Q: The target is the SMODS and SLOG-associating 2TM effector domain-containing protein from Burkholderiales.

Target sequence: MSDETNMKDRLDWIEKAGIENMKTQHACADYLIKEASTTLTITLAGMGGGLAYAAKAIEAHHWSWLSVGAGAFTAWLLFTSWYITTKCLMVSTIDQVYNDPKNLDAPEDTFEYLRQCELLSLQERISRTAKRNAQYAERLNRARKFAIFSPAIFIAASMVWKVWECFSVAA

Starting minibinder: MEDIREYVLERLREAADGDVSREEMLRAVEDLYREVEENAEDISPEEAEFLKRILRRFHEAVEEASDPGFFIHLLARR

Modelled complex:
Amino acid sequence: MSDETNMKDRLDWIEKAGIENMKTQHACADYLIKEASTTLTITLAGMGGGLAYAAKAIEAHHWSWLSVGAGAFTAWLLFTSWYITTKCLMVSTIDQVYNDPKNLDAPEDTFEYLRQCELLSLQERISRTAKRNAQYAERLNRARKFAIFSPAIFIAASMVWKVWECFSVAA
Amino acid sequence: MEDIREYVLERLREAADGDVSREEMLRAVEDLYREVEENAEDISPEEAEFLKRILRRFHEAVEEASDPGFFIHLLARR
């Protein structure tokens, strides 16, 4: 009696902890999607600025070393936007918190046997979801690094073009 | 008898390990079910029915994306 009650209490505790852990993994997945969407919005806004500059340069019939920098900046942010869309915001399935009641409804098996198997499966679902979240976090961090380096791309492209112009005039 | 149970378990773990498509996984399970039926006279009726039940439930779970790994645990812990 007391050993059976202690086992039930222990399994109840483990199950509650596992379900809460899996819910936290789903919240993490939601957070990653929101942060990736925010990063994409910022990247698209920056790209819009680069396009606006290029449109003014075309209208004025004036291309300068700054126009080349703005073009490189825009192209880099286009790449960054593509990376976020395809690697950070890719739609994929995520394991469910709860098992389907149909799977658990097996009168041929004891309740305790089914419960122990479900807790093992829940642990596996948690592990898979945590690994998925870690991969998406790594991809998002990489995308943010791409975005942070975009001013350096602008400066480098502008300077390379300016040096090329100086050598071409001297020749 | 014990050999076929371990064989089925190993093949299910291979199928579930992630590089196979859903269609390939379903075909592998169907082949396993047929193999169990073909060897039914070499194993106890109880074991054959258990294996067929697990394979049937796994197949349904893969089709519905409803935690087919649960049935691998059912097979392993018996």

All structures and binding outcomes here are predicted rather than measured.

Is the binder mutant S66T/F71R predicted to be stronger or weaker than the starting design, our baseline?

A: Far weaker, so the baseline stays. Both original residues meet target N103: S66, in a loop, through a backbone hydrogen bond, and F71, on helix 4, by resting against it. The mutant cannot be placed reliably on the target, so its contacts are unknown. Branching the loop side chain or exchanging an aromatic ring for a charge could disturb this region, but their effects cannot be separated.

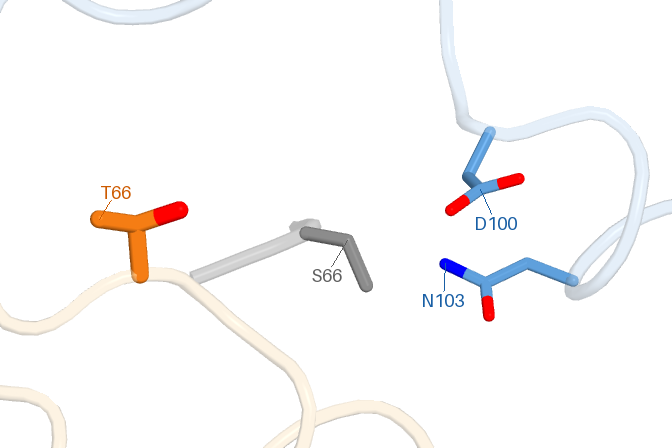
Binder S66T overlaid on the baseline pose near target D100 and N103, with the old side chain gray, the new one orange and target residues blue. Here and below, any dashes link polar atoms that lie close in one sampled model; the text counts only contacts that most of the models share.

Q: Quick check on F71V/R77E: predicted gain, loss, or wash?

A: A large loss. In the baseline, binder F71 leans on target N103, while binder R77, also on helix 4, lies along target Y113, Q116, C117 and L120 and hydrogen-bonds to Q116. No dependable binding arrangement emerges for the mutant. Both substitutions shorten a contacting side chain and one reverses a charge, so either or both may be responsible.

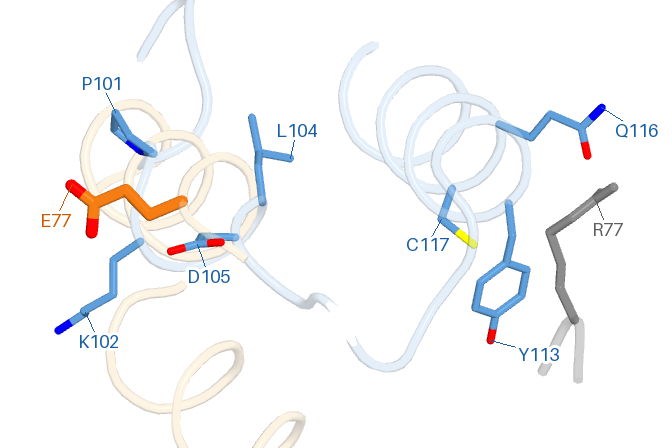
Binder R77E overlaid on the baseline pose, with target residues including Y113, Q116 and C117.

Q: Is F70M expected to be favourable or unfavourable for binding?

A: Strongly unfavourable. Binder F70 projects from helix 4 against target N103, L104, C117, E118 and S121. With methionine there, the binder's position becomes uncertain. Methionine is hydrophobic but flexible, which suggests that hydrophobicity alone cannot replace the ring's fit in this baseline.

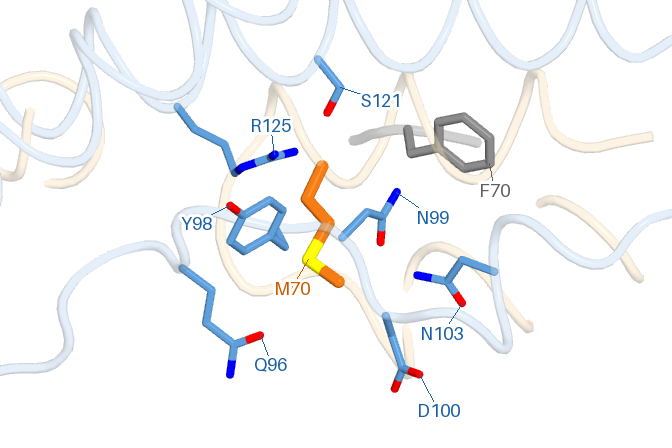
Binder F70M overlaid on the baseline pose, with target residues including N99, N103 and S121.

Q: Can E64Y be regarded as beneficial for predicted engagement of the target?

A: No, it is inconsequential and is not kept. Binder E64, on helix 3, forms a salt bridge with target K102 but also sits near the negative charge of target D100. Tyrosine only grazes K102. Relief from repulsion and loss of the salt bridge may roughly cancel.

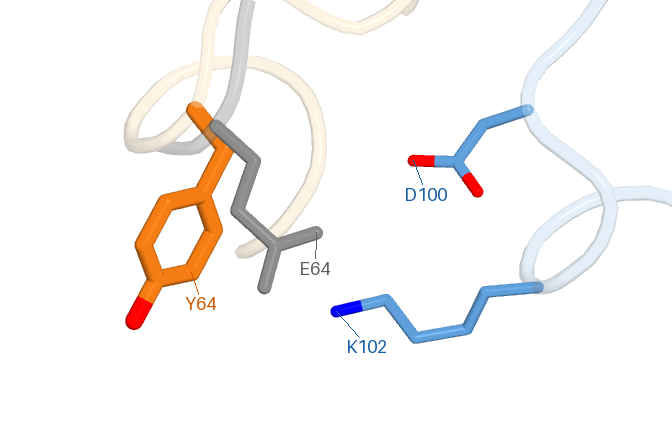
Binder E64Y beside target D100 and K102.

Q: Does R77Y come out as a stronger or weaker binder than the baseline?

A: Neither; it is predicted to be about on par, so arginine stays. Tyrosine covers the same target residues, Y113, Q116, C117 and L120, without the hydrogen bond to Q116. Covering this surface with a large side chain seems to matter more than that bond or the positive charge.

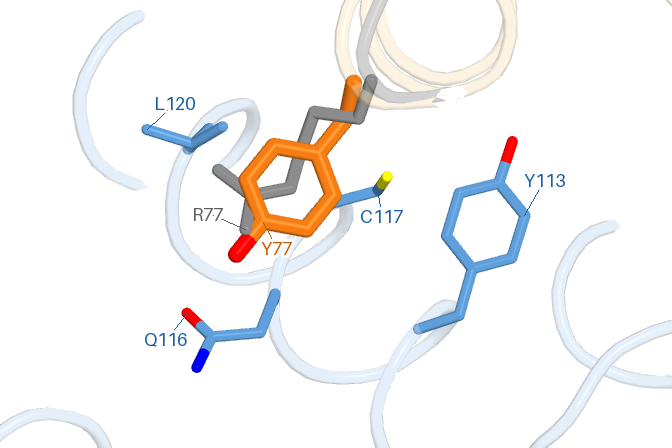
Binder R77Y with target Y113, Q116, C117 and L120.

Q: And F70H/R77L: gain, loss, or wash?

A: A large predicted loss, leaving the starting design as the baseline. There is no trustworthy bound structure from which to read new contacts. Histidine puts a smaller, more polar ring where binder F70 meets target L104 and C117, and leucine has less reach than binder R77 along target Y113 to L120. The F70M result makes position 70 a suspect, but neither substitution is isolated here.

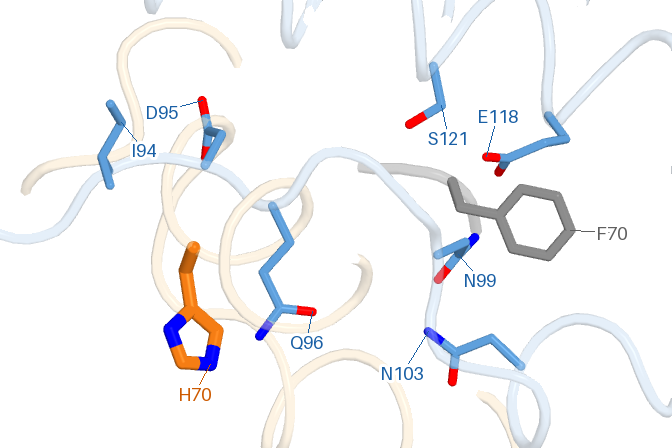
Binder F70H overlaid on the baseline pose, with target residues including N103, E118 and S121.

Q: Would L74M be favourable or unfavourable for binding?

A: Favourable in the predictions, and it becomes the baseline. Binder L74, on helix 4, sits against target Y113 and C117 and makes a backbone hydrogen bond with Y113. Methionine preserves all of this and also reaches target L114. Its longer, unbranched side chain probably fills this hydrophobic patch more completely.

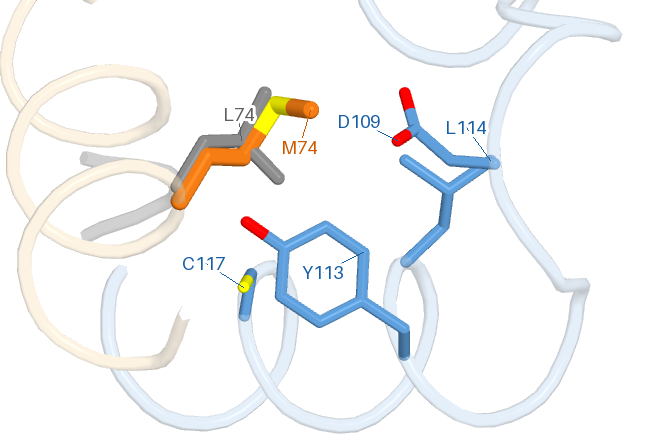
Binder L74M with target D109, Y113, L114 and C117.

Q: Does adding E64R/G69T count as beneficial for engaging the target?

A: Yes, it is predicted to be beneficial, and both substitutions join M74 in the baseline. Binder R64 gives up glutamate's salt bridge with target K102, though it still lies against that residue. It turns the likely repulsion from target D100 into a salt bridge and hydrogen-bonds to target N103. On helix 4, where binder G69 hardly reaches target S121, threonine hydrogen-bonds to it and rests on target E124.

The intervening binder loop also adjusts. S66 loses its hydrogen bond to target D100 and its backbone bond to N103. Binder D67 gains a backbone bond to N103 and a salt bridge with target R128, and trades one acidic target neighbour, E118, for another, D95. Both substitutions look useful, but the credit belongs to the pair.

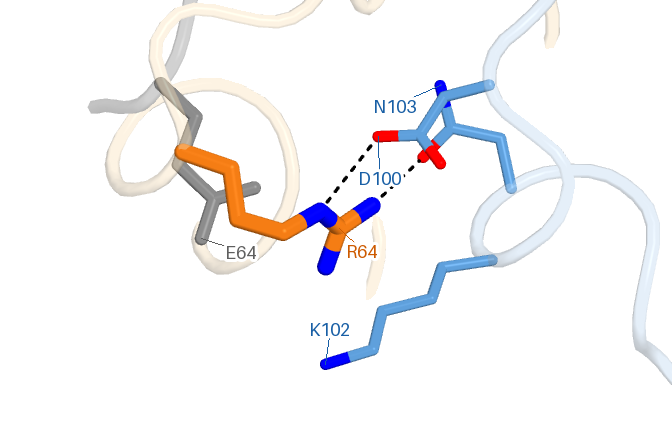
Binder E64R with target D100, K102 and N103.

Q: Is F50Y/H73E a stronger or weaker binder than that baseline?

A: Weaker, as modelled, so neither substitution is kept. Binder position 50, on helix 3, only brushes target Y113 with either ring. On helix 4, binder E73 retains histidine's contacts with target C117, L120 and S121 but loses the hydrogen bond to E124. Binder T69 also switches its hydrogen bond from target S121 to R128. An acid near E124 is a plausible cause, although F50Y may contribute.

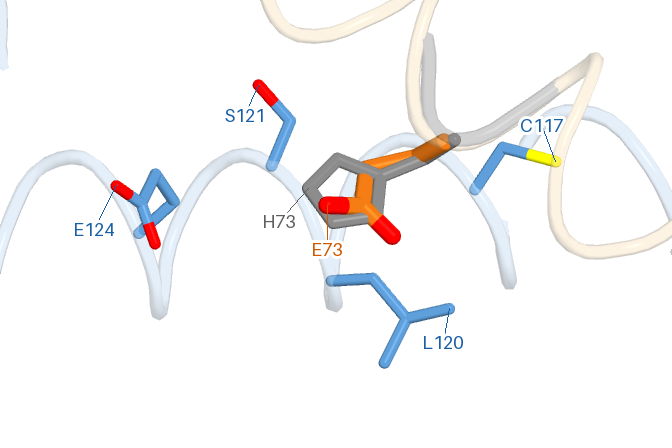
Binder H73E with target C117, L120, S121 and E124.

Q: Quick check on A16Y: gain, loss, or wash?

A: A computed gain, and Y16 enters the baseline. Alanine at this site on binder helix 1 has no consistent contact with the target. Tyrosine reaches target R128, lying against it and forming a hydrogen bond, a pairing that suits an aromatic ring with a hydroxyl. Binder R13 also gains a salt bridge with target E124, and binder D67 settles against target R125. Bringing helix 1 into the interface appears to outweigh placing binder D17 near the like charge of E124.

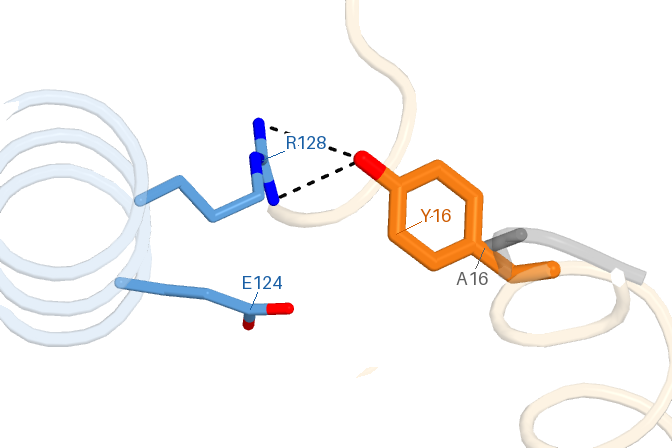
Binder A16Y with target E124 and R128.

Q: How does F70L look for binding, favourable or unfavourable?

A: Neither; it is predicted to be neutral, and phenylalanine stays. In this baseline, binder F70 contacts target N103, L104, L114, C117 and E118, with a backbone hydrogen bond to S121. Leucine loses L104 and L114 but holds the rest. Meanwhile binder D67 gains a salt bridge with target R125 and no longer sits near target D95, and binder S66 and M74 meet target D100 and D109, respectively.

Those adjustments may compensate for the smaller side chain. The contrast with F70M could reflect leucine's shape or the extra support in this baseline.

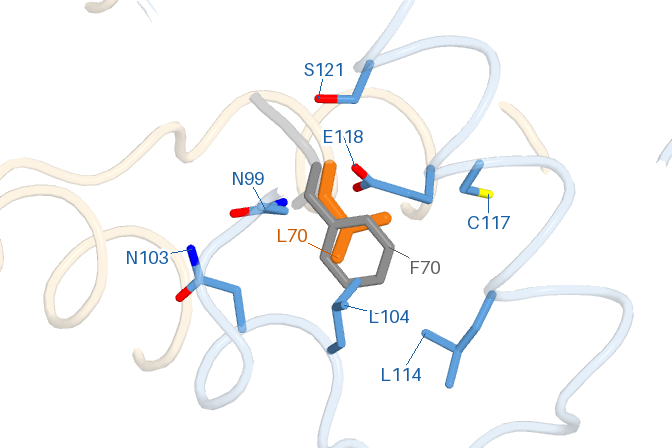
Binder F70L with target residues including N103, L104, L114, C117 and E118.

Q: Can Y16R be regarded as beneficial for engagement of the target?

A: No, it makes little predicted difference, so tyrosine remains. Binder R16 forms a salt bridge with target E124, but replaces tyrosine's hydrogen bond and packing at target R128 with a nearby like charge. Binder R13 loses its own bridge to E124, while binder D17 is no longer close to that acid. Binder T69 picks up a hydrogen bond to R128. The exchanges seem to balance.

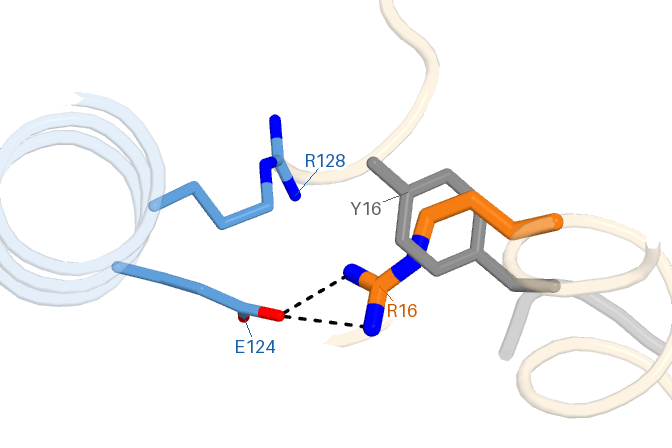
Binder Y16R with target E124 and R128.

Q: Is the R13N/S66N mutant stronger or weaker than the baseline?

A: It is predicted to bind more weakly and is set aside. On helix 1, the shorter, neutral binder N13 loses arginine's salt bridge with target E124 and finds no lasting partner. In the loop, binder S66 hydrogen-bonds to target N103 in this baseline, whereas N66 rests against and bonds to target D100. Binder D67 also loses its backbone bond to N103, gaining a hydrogen bond to target S121. The cost could come from the missing salt bridge, the loosened hold on N103, or both.

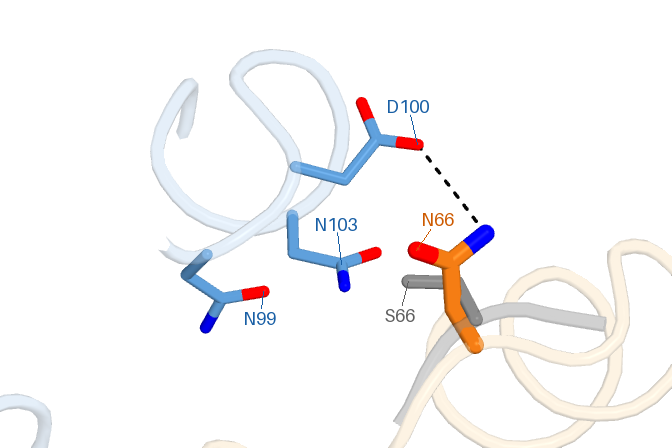
Binder S66N with target N99, D100 and N103.

Q: What about F70S: gain, loss, or wash?

A: A predicted loss, so F70 stays. Serine only skims target N99, C117, E118 and S121, giving up the ring's close fit against the patch around target L104, L114 and C117. Binder R77 also loses its packing against target Y113. New polar contacts from binder D67 to target N99, S121 and R125 apparently fall short of compensating. Since leucine is tolerated in the same baseline, the position seems to need nonpolar bulk of a suitable shape.

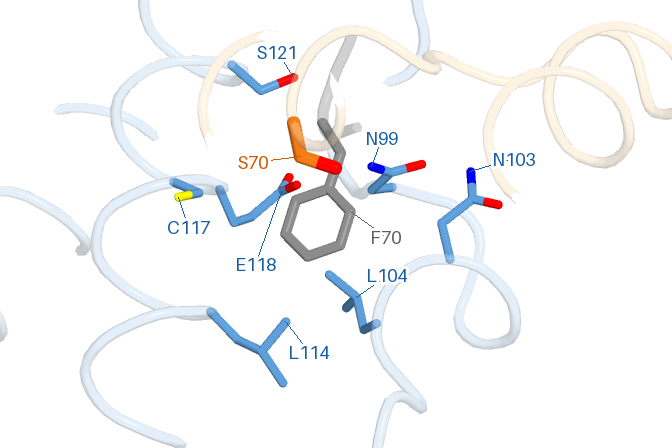
Binder F70S with target residues including N99, L104, L114, C117 and S121.

Q: Is R57K favourable or unfavourable for binding?

A: Neither; the modelled effect is neutral, and arginine is retained. Binder R57, on helix 3, hydrogen-bonds to the backbone of target D105, lies against A106 and forms a salt bridge with E108. Lysine keeps the charge but makes only glancing contact with D105. The contacts do not explain why this costs so little.

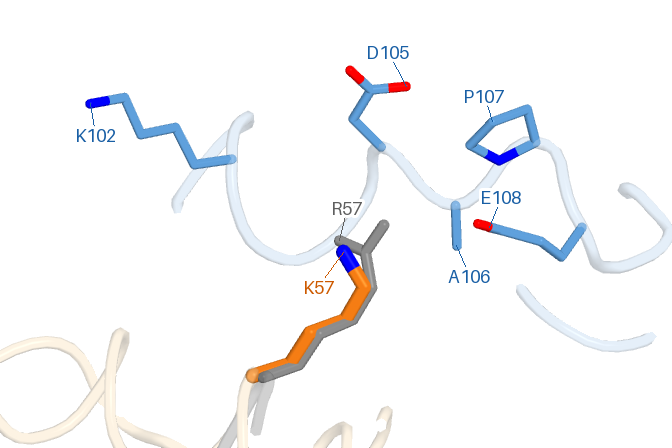
Binder R57K with target residues including D105, A106 and E108.

Q: Which design is best overall?

A: The one carrying A16Y/E64R/G69T/L74M, which is predicted to bind far better than the start and has a confidently modelled interface.

Final sequence: MEDIREYVLERLREAYDGDVSREEMLRAVEDLYREVEENAEDISPEEAEFLKRILRRFHEAVERASDPTFFIHMLARR

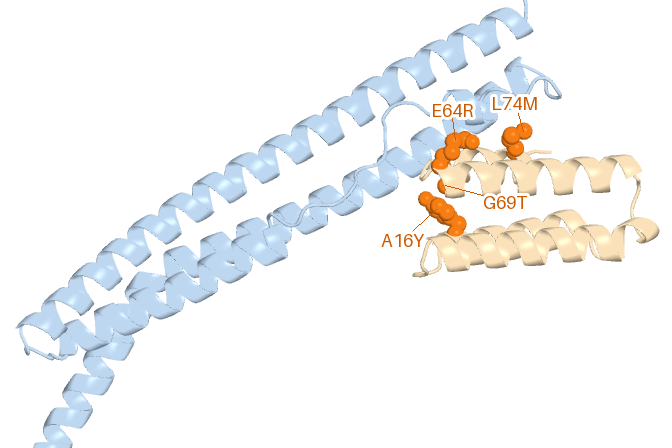
The whole final complex, with the target pale blue, the binder pale orange and the side chains that differ from the start as orange spheres.

Q: What does this target want from a binder?

A: The predictions favour a well-filled contact between binder helix 4 and the target surface around L104, Y113, L114, C117 and L120. On the binder, that means phenylalanine at 70, with leucine tolerated in the improved design, methionine at 74, and a large side chain such as arginine or tyrosine at 77.

Around that core, they favour polar partners matched to the target: binder R64 and T69 together, facing target D100 and S121, binder H73 and R13 toward target E124, and a loop that holds target N103. At binder position 16, tyrosine improves on alanine and arginine does about as well. Position 57 accepts arginine or lysine.

The predictions argue against serine at binder position 70 and, at least in the starting design, methionine. They also disfavour S66T/F71R, F71V/R77E, F70H/R77L, F50Y/H73E and R13N/S66N. Those pairs leave individual blame unsettled, so the cautious course is to keep binder R13, S66 and F71, and to avoid histidine at 70 and acids at 73 and 77.